# Minibinder swaps against a Catenulispora crystallin domain

A valine on one of the target's strands anchors this site: the starting 65-residue minibinder gathered aromatic side chains around it. The target is a Streptomyces killer toxin-like beta/gamma crystallin domain-containing protein from Catenulispora. All structures were modelled, and each swap's effect on binding was judged by computation, not measured.

Target sequence: MKRTARLAGMLLASGGLLVISPVATQAATRTATTGVVTPAVTRHCASNEVELYTASTNVHTCLLGGYAHSVNFYECNFDWVNTGNNWVAFTWGVNNYSSYQPGMAPWTTWSIGQPVCIGRIDIDT

Starting binder: MINLEKVIKFLVDYFKVEEEDIKGSFEVKDEGKKQYLYVFAPAKGYSFDIIYDKETKKYDIFRII

Co-folded model of the target and the binder:
């Protein structure tokens, strides 16, 4: 069973998880509108999940989305964030959590070109 | 092939979960070029999808929160 075809009864299953064609869900190229260059990334989490990726370990962190809530995350070593089908805002920093990324639209990839810490994450539809 | 012992050790060490908290059938599903394992750690609220590519011998590790 492919990750993107996983249809968790809670998250993905029919859906919810997933998603579906793996290639149909990504914006392969996009010009950054906030001064951050948006690299082309391939997501592996379900479309309704926020994806945080750690390149050094090839770990994909998938955060449930699809409703308004906040996560007190406070973890480090993330190379990029992709919002999936969510609006996402968060605190961040290279070695702290003191910067703020205002809400990003669905299907937005965010990176500063190096690993960061991500603090509180606000997810909305 | 998925090495179950090494995968569990990675989950314990990397995500700081207790080995005894890792639950699931531990059945590796073999689907041609890839193998799949699904486990979870209820005390942390984590689910894990592990996908192994037989050709490249690489793992993709998913933590679902």
């Amino acid at each position: 069973m492919k990750r993107t075809a996983r249809l968790a009864g809670m998250l993905l299953a029919s859906g919810g998880l997933l998603v579906i064609s793996p290639v149909a869900t990504q914006a392969a190229t996009r010009t950054a509108t906030t001064g951050v260059v948006t690299p082309a990334v391939t997501r592996h989490c379900a479309s309704n999940e926020v994806e945080l990726y750690t390149a050094s370990t090839n770990v994909h962190t998938c955060l449930l989305g699809g409703y308004a809530h906040s996560v007190n995350f406070y973890e480090c070593n993330f190379d990029w964030v992709n919002t999936g089908n969510n609006w996402v805002a968060f605190t961040w920093g290279v070695n702290n959590y003191s910067s703020y990324q205002p809400g990003m639209a669905p299907w937005t990839t965010w990176s500063i070109g190096q690993p960061v810490c991500i603090g509180r994450i606000d997810i909305d539809t | 092939m998925i090495n179950l012992e090494k995968v569990i050790k990675f989950l314990v060490d990397y995500f700081k979960v207790e080995e005894e908290d890792i639950k699931g059938s531990f059945e590796v599903k073999d689907e041609g070029k890839k193998q799949y394992l699904y486990v979870f750690a209820p005390a942390k609220g984590y689910s894990f999808d592990i996908i192994y590519d037989k050709e490249t011998k690489k793992y993709d590790i998913f933590r679902i929160i």

That valine, Val59, met Phe10, Tyr14 and Phe15 from the binder's first helix. The binder's C-terminal strand paired through its backbone with target Asn58, His60, Cys62 and Leu64. The starting design served as the initial lead, and every swap was made in the binder.

## Variant 1

Tyrosine went in place of Asp49, which formed a salt bridge with target Arg3, and leucine in place of Ile65, which paired with target Cys62 and Leu64 and touched Leu63. The takeaway was that predicted binding deteriorated.

The binder docked differently. Tyr49 hydrogen-bonded to target Glu75, while Leu65 paired with target His60 and lay against His44 and Cys62, suggesting that the strand had slipped out of register.

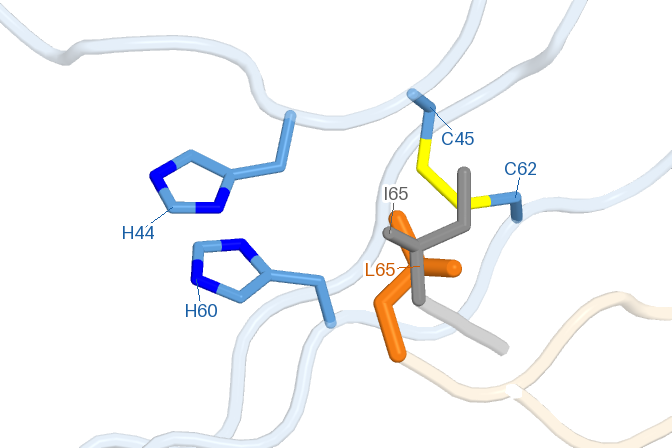
Leucine in place of Ile65 near target His44, His60 and Cys62, with the old binder overlaid on the new pose (old side chain gray, new orange, target residues blue). Each close-up shows one of several predicted models, with close polar atoms joined by dashes; the text counts only contacts that most of the models share.

## Variant 2

This variant had isoleucine in place of Phe62, which rested on target His44 and His60, and glutamine in place of Arg63, which paired with the target strand and formed a salt bridge with its Glu75. It ranked far below the current lead in predicted binding.

Ile62 still touched both histidines and Gln63 kept the pairing, but the salt bridge vanished, as did binder Tyr14's hydrogen bond to target Thr57. Losing the charge or the broad ring could have been responsible.

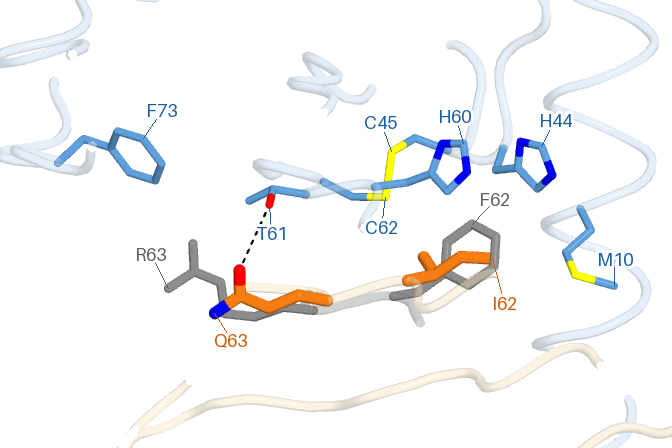
Glutamine in place of Arg63 and isoleucine in place of Phe62, near target His44, His60, Thr61 and Cys62.

## Variant 3

Tyrosine in place of Asp49, the partner of target Arg3, came with lysine in place of Phe62, which lay on target His44 and His60. In the model, this looked like neither a better nor a worse binder than the current lead.

Tyr49 found no lasting partner. Lys62 lay along target His44 and Cys62 and hydrogen-bonded to the His44 backbone, perhaps offsetting losses elsewhere. Neither swap was kept.

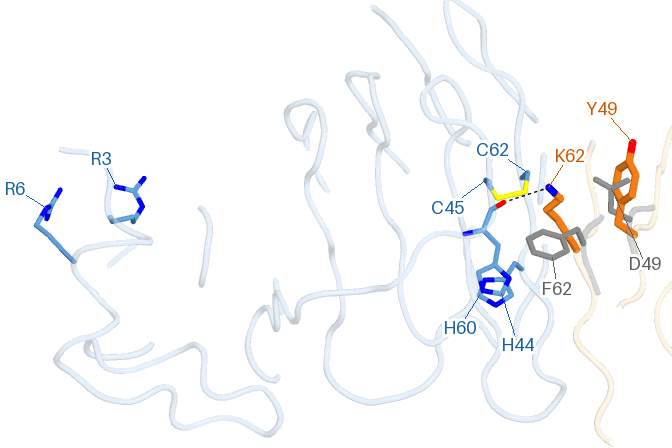
Lysine in place of Phe62 and tyrosine in place of Asp49, near target Arg3, Arg6, His44 and Cys62.

## Variant 4

Valine went in place of Ile61, which paired with target Asn58 and His60 and touched Val59, and tyrosine in place of Ile64, which leaned on target Arg3 and Arg6. The swaps were expected to raise affinity, and both entered the lead.

Val61 kept the same contacts, while Tyr64 rested against target Arg6 and Cys62. The ring may have covered this surface better, though valine's contribution could not be separated.

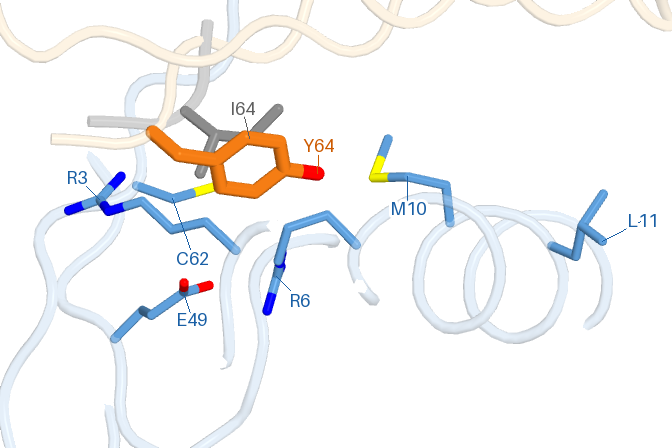
Tyrosine in place of Ile64, near target Arg3, Arg6, Glu49 and Cys62.

## Variant 5

The swaps were tyrosine in place of Phe10, which sat on target Thr57 and Val59, and tryptophan in place of Tyr36, which had no stable target contact. The pair was predicted to be strongly unfavorable for binding.

The pose moved: Trp36 reached target Ala13, but Tyr10 only grazed its former partners. An added hydroxyl may have fitted poorly beside the nonpolar valine.

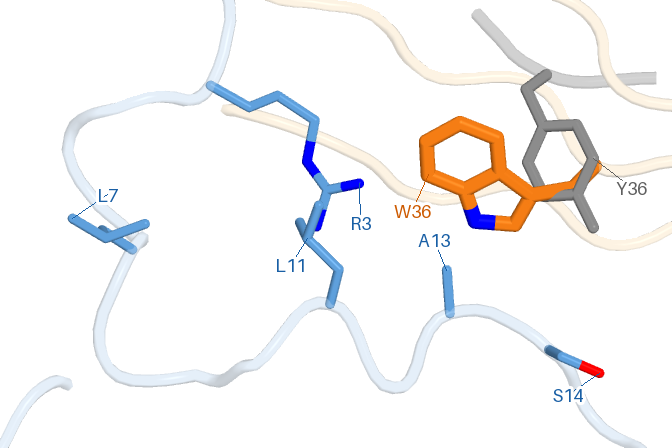
Tryptophan in place of Tyr36, near target Leu7, Leu11 and Ala13.

## Variant 6

Lysine went in place of Phe15, a contact of target Val59, and glutamate in place of Asp60, which hydrogen-bonded to target Asn58. Here, predicted binding deteriorated sharply.

In a shifted pose, Glu60 hydrogen-bonded to target His44 and His60, while Lys15 lost touch with the target. The new polar contacts apparently could not make up for lost hydrophobic cover.

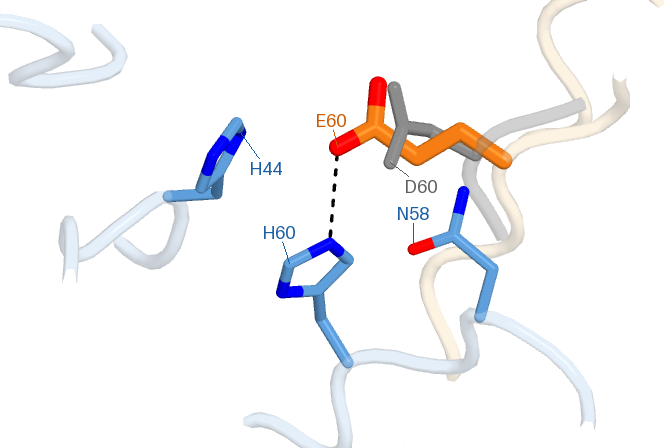
Glutamate in place of Asp60, near target His44, Asn58 and His60.

## Variant 7

Leucine in place of Phe10, which touched target Thr57 and Val59, accompanied valine in place of Ile65, which paired with the target strand and met its Leu63 and Phe73. The modelled binder ranked far below the current lead.

The pose shifted, and Leu10 merely brushed target Thr57. Val65 lost target Phe73 and the backbone bond to Leu64. The smaller side chains probably left both ends of the interface underfilled.

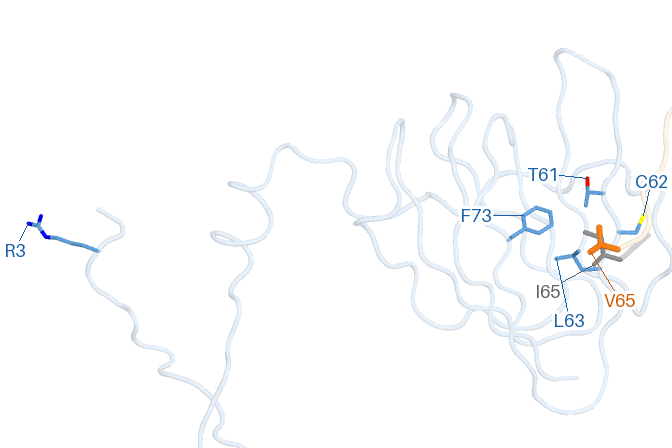
Valine in place of Ile65, near target Cys62, Leu63 and Phe73.

## Variant 8

This variant had proline in place of Tyr36, which held no target residue, and leucine in place of Tyr64, which rested on target Arg6 and Cys62. It looked like a much worse binder than the current lead in the prediction.

Pro36 made no lasting contact, and Leu64 touched target Arg3 and Cys62. The missing ring may have mattered, but proline could also have disrupted its own strand.

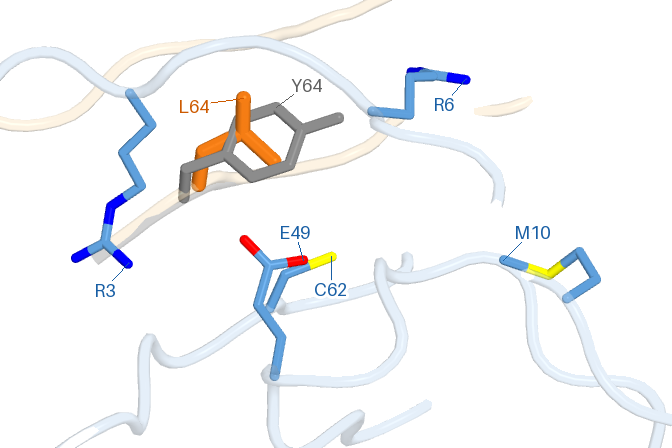
Leucine in place of Tyr64, near target Arg3, Arg6 and Cys62.

## Variant 9

Glutamate went in place of both Asp49 and Lys58, neither of which consistently touched the target in the current lead. The swaps were expected to raise affinity, and both were carried forward.

The pose adjusted, and binder Glu49 formed a salt bridge with target Arg43, while Glu58 only skimmed target Ala13. Binder Phe62 also gained Arg43, and Tyr64 met the target's own Glu49. Glutamate's longer reach plausibly helped, as might the added negative charge facing an arginine-rich site.

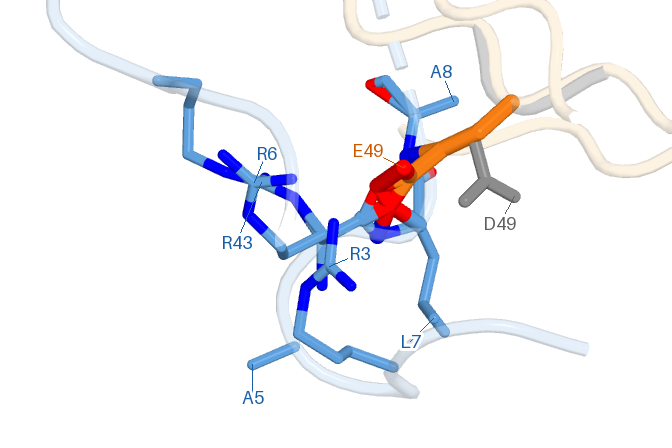
Glutamate in place of Asp49 near target Arg3, Arg6 and Arg43, with the old binder overlaid on the new pose.

## Variant 10

The swaps were glutamate in place of Gln35, which had no regular target contact, and valine in place of Ile50, which grazed target Leu7. Together they were predicted to be unfavorable for binding.

The binder adopted another pose, with neither new residue engaging the target. The contacts did not explain the decline.

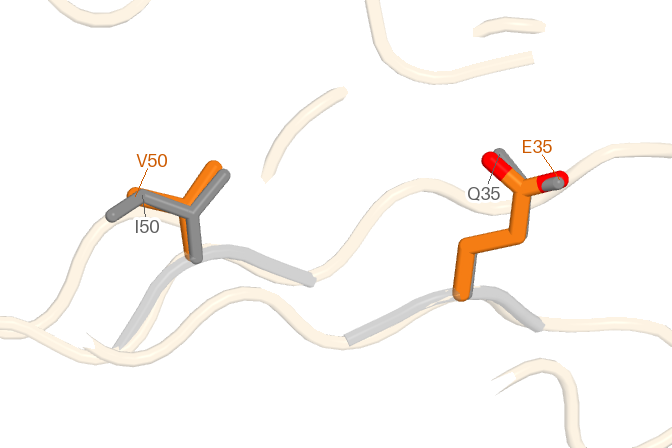
Valine in place of Ile50 and glutamate in place of Gln35, with the old binder overlaid on the new pose and no target residue near enough to draw.

## Variant 11

Threonine went in place of Phe15, which touched target Val59, and tryptophan in place of Ile51, which lay against target Arg43. The takeaway was a steep fall in predicted binding.

As the pose moved, Thr15 lost contact and Trp51 only brushed target Lys2. Binder Tyr14 released target Thr57, and the Arg43 salt bridge broke. Threonine was perhaps too small, or tryptophan too bulky.

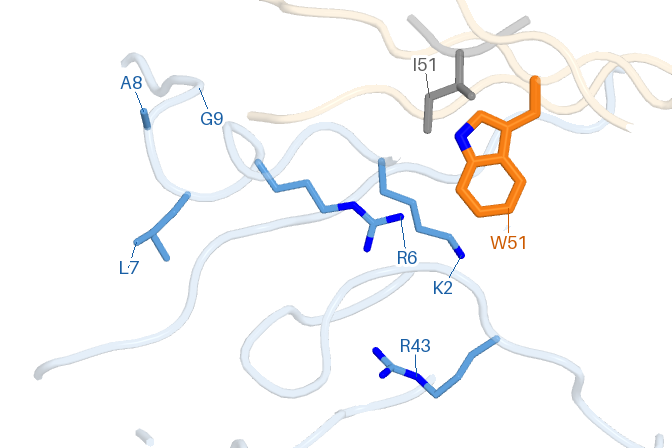
Tryptophan in place of Ile51, near target Lys2, Arg6 and Arg43.

## Variant 12

Valine in place of Gln35 came with tryptophan in place of Tyr38; neither old residue had a stable target contact. The binder was predicted to rank far below the current lead.

It docked differently, although neither new residue engaged the target, so direct contacts offered no explanation.

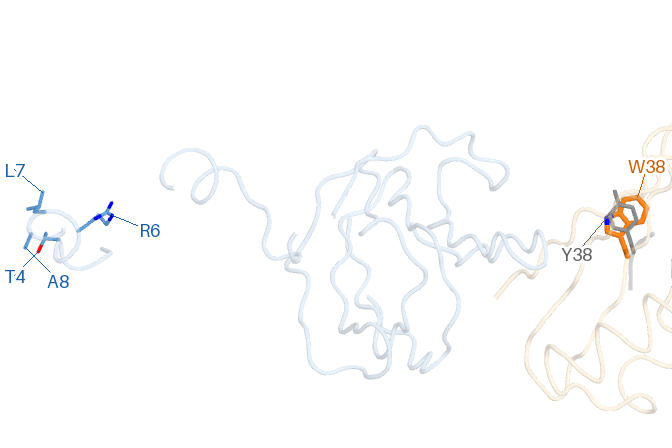
Tryptophan in place of Tyr38, near target Thr4, Arg6 and Leu7.

## Variant 13

This variant had isoleucine in place of Phe10, which rested on target Val59, and serine in place of Glu49, the salt-bridge partner of target Arg43. Computationally, it looked like a far worse binder than the current lead.

No reliable pose emerged, so new contacts could not be assigned. Removing hydrophobic and charged anchors together may have left too little to orient the binder.

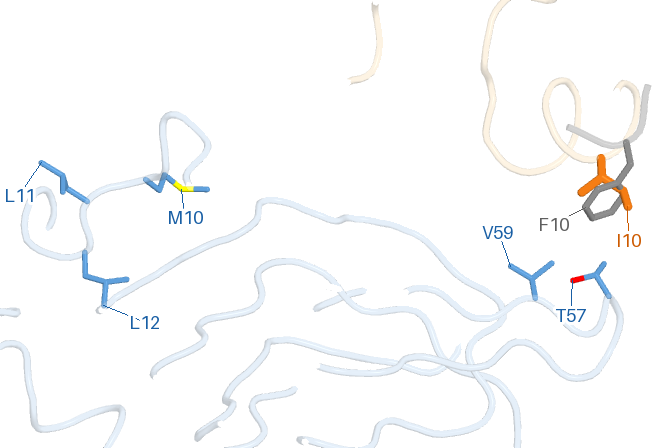
Isoleucine in place of Phe10, near target Thr57 and Val59.

## Variant 14

Arginine went in place of Tyr36, which grazed target Arg43, and leucine in place of Tyr59, whose backbone hydrogen-bonded to target Asn58. The swaps were expected to lower affinity.

Leu59 kept the backbone bond and Arg36 found no partner, but the pose shifted and binder Glu49 lost its salt bridge. Positive charge near target Arg43 may have disturbed that pairing.

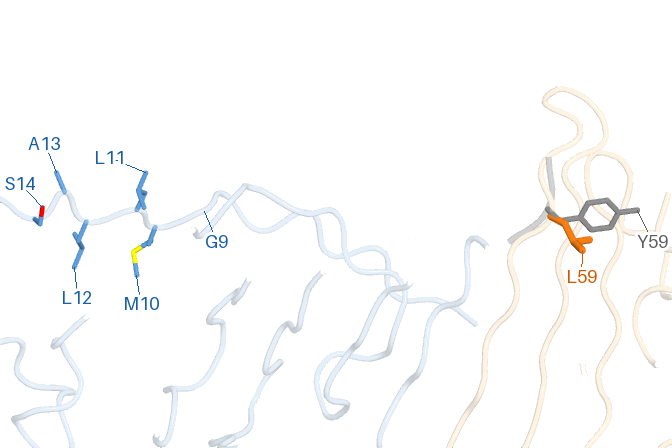
Leucine in place of Tyr59, near target Met10, Leu11 and Ala13.

## Variant 15

Leucine in place of Phe10, a contact of target Val59, accompanied aspartate in place of Glu49, which bridged to target Arg43. The combination was predicted to be highly unfavorable for binding.

In the shifted pose, Asp49 paired with target Arg6 instead, and both Leu10 and binder Tyr14 lost target Val59. Leucine had also let go of that valine in variant 7, suggesting that the ring mattered.

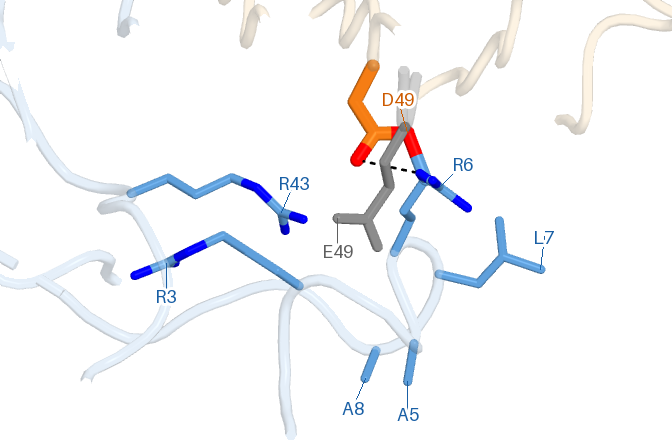
Aspartate in place of Glu49, near target Arg6 and Arg43.

## Variant 16

Glutamate went in place of Tyr59, backbone-bonded to target Asn58, and aspartate in place of Phe62, which spanned target Arg43, His44, His60 and Cys62. This time, predicted binding deteriorated greatly.

The binder took another pose. Glu59 retained the backbone bond, but Asp62 reached only target His44, forming a hydrogen bond. Aspartate was probably too short to cover a patch where the longer lysine had been tolerated.

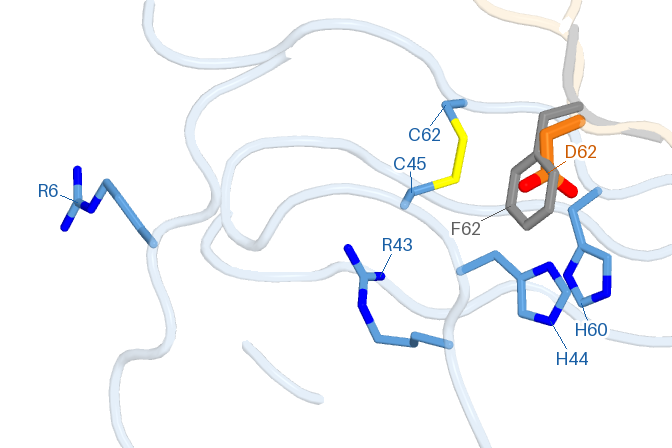
Aspartate in place of Phe62, near target Arg43, His44, His60 and Cys62.

## Variant 17

The swaps were lysine in place of Ile51, which touched target Arg43, and asparagine in place of Tyr59, backbone-bonded to target Asn58. In predicted binding, the variant ranked far below the current lead.

The binder docked differently; Asn59 preserved the backbone bond, while Lys51 had no lasting contact. Repulsion from target Arg43 was a possible cause, though losing the tyrosine may also have counted.

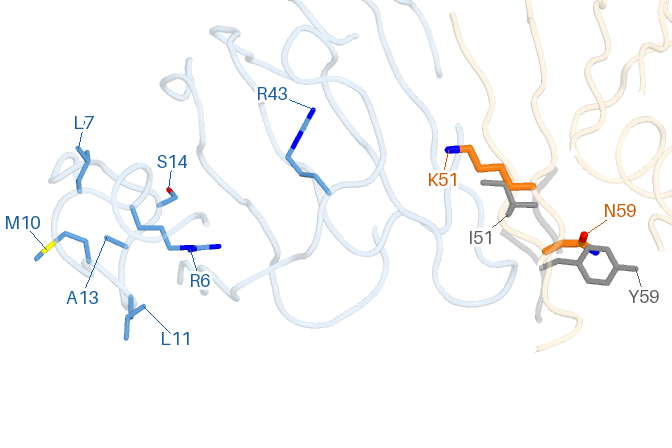
Asparagine in place of Tyr59 and lysine in place of Ile51, near target Leu11, Ala13 and Arg43.

## Variant 18

Leucine went in place of Phe15, which touched target Val59, and isoleucine in place of Val61, which also touched it and paired with target Asn58 and His60. The modelled variant looked like a much worse binder than the current lead.

Ile61 kept those contacts, but the pose shifted, Leu15 disengaged and binder Tyr14 lost target Thr57. Hydrophobicity alone seemed insufficient at position 15, although isoleucine may have contributed.

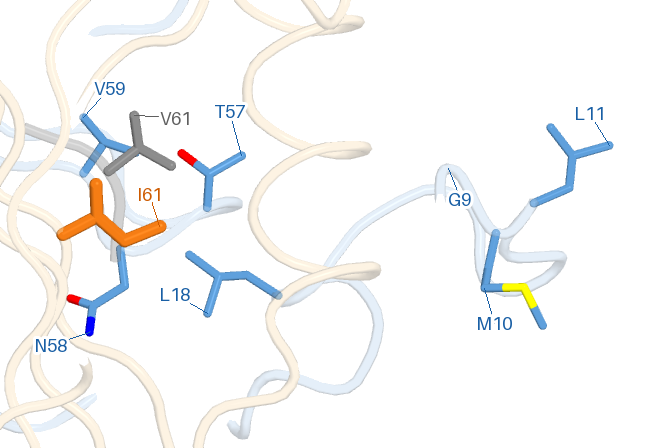
Isoleucine in place of Val61, near target Thr57, Asn58 and Val59.

## What the target wants from a binder

The best design was variant 9, combining Glu49, Glu58, Val61 and Tyr64. Its modelled interface was confident, and its predicted binding far exceeded that of the start.

Final binder: MINLEKVIKFLVDYFKVEEEDIKGSFEVKDEGKKQYLYVFAPAKGYSFEIIYDKETKEYDVFRYI

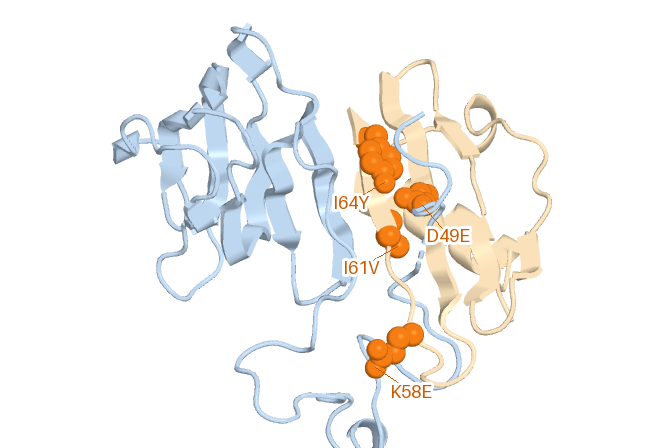
The final complex, with the target pale blue, the binder pale orange and side chains differing from the start as orange spheres.

The predictions favored a binder strand at positions 61 to 65, paired in register with target Asn58 through Leu64. Along it, they favored valine at 61 against target Val59, a broad or long side chain at 62 over target His44, and arginine at 63 for target Glu75. Tyrosine suited 64, hydrogen-bonding to target Arg3 and covering Cys62, and isoleucine suited 65, against target Leu63 and Phe73.

Beside the strand, the models preferred binder Phe10, Tyr14 and Phe15 around target Val59, and Tyr59 and Asp60 at target Asn58. Target Arg43 was best served by glutamate at binder position 49, with isoleucine at 51.

The predictions argued against replacing either helix phenylalanine, shortening the acid at 49, shrinking 62 or 65, or placing positive charge near target Arg43. Because swaps always came in pairs, these single-position preferences remained inferences.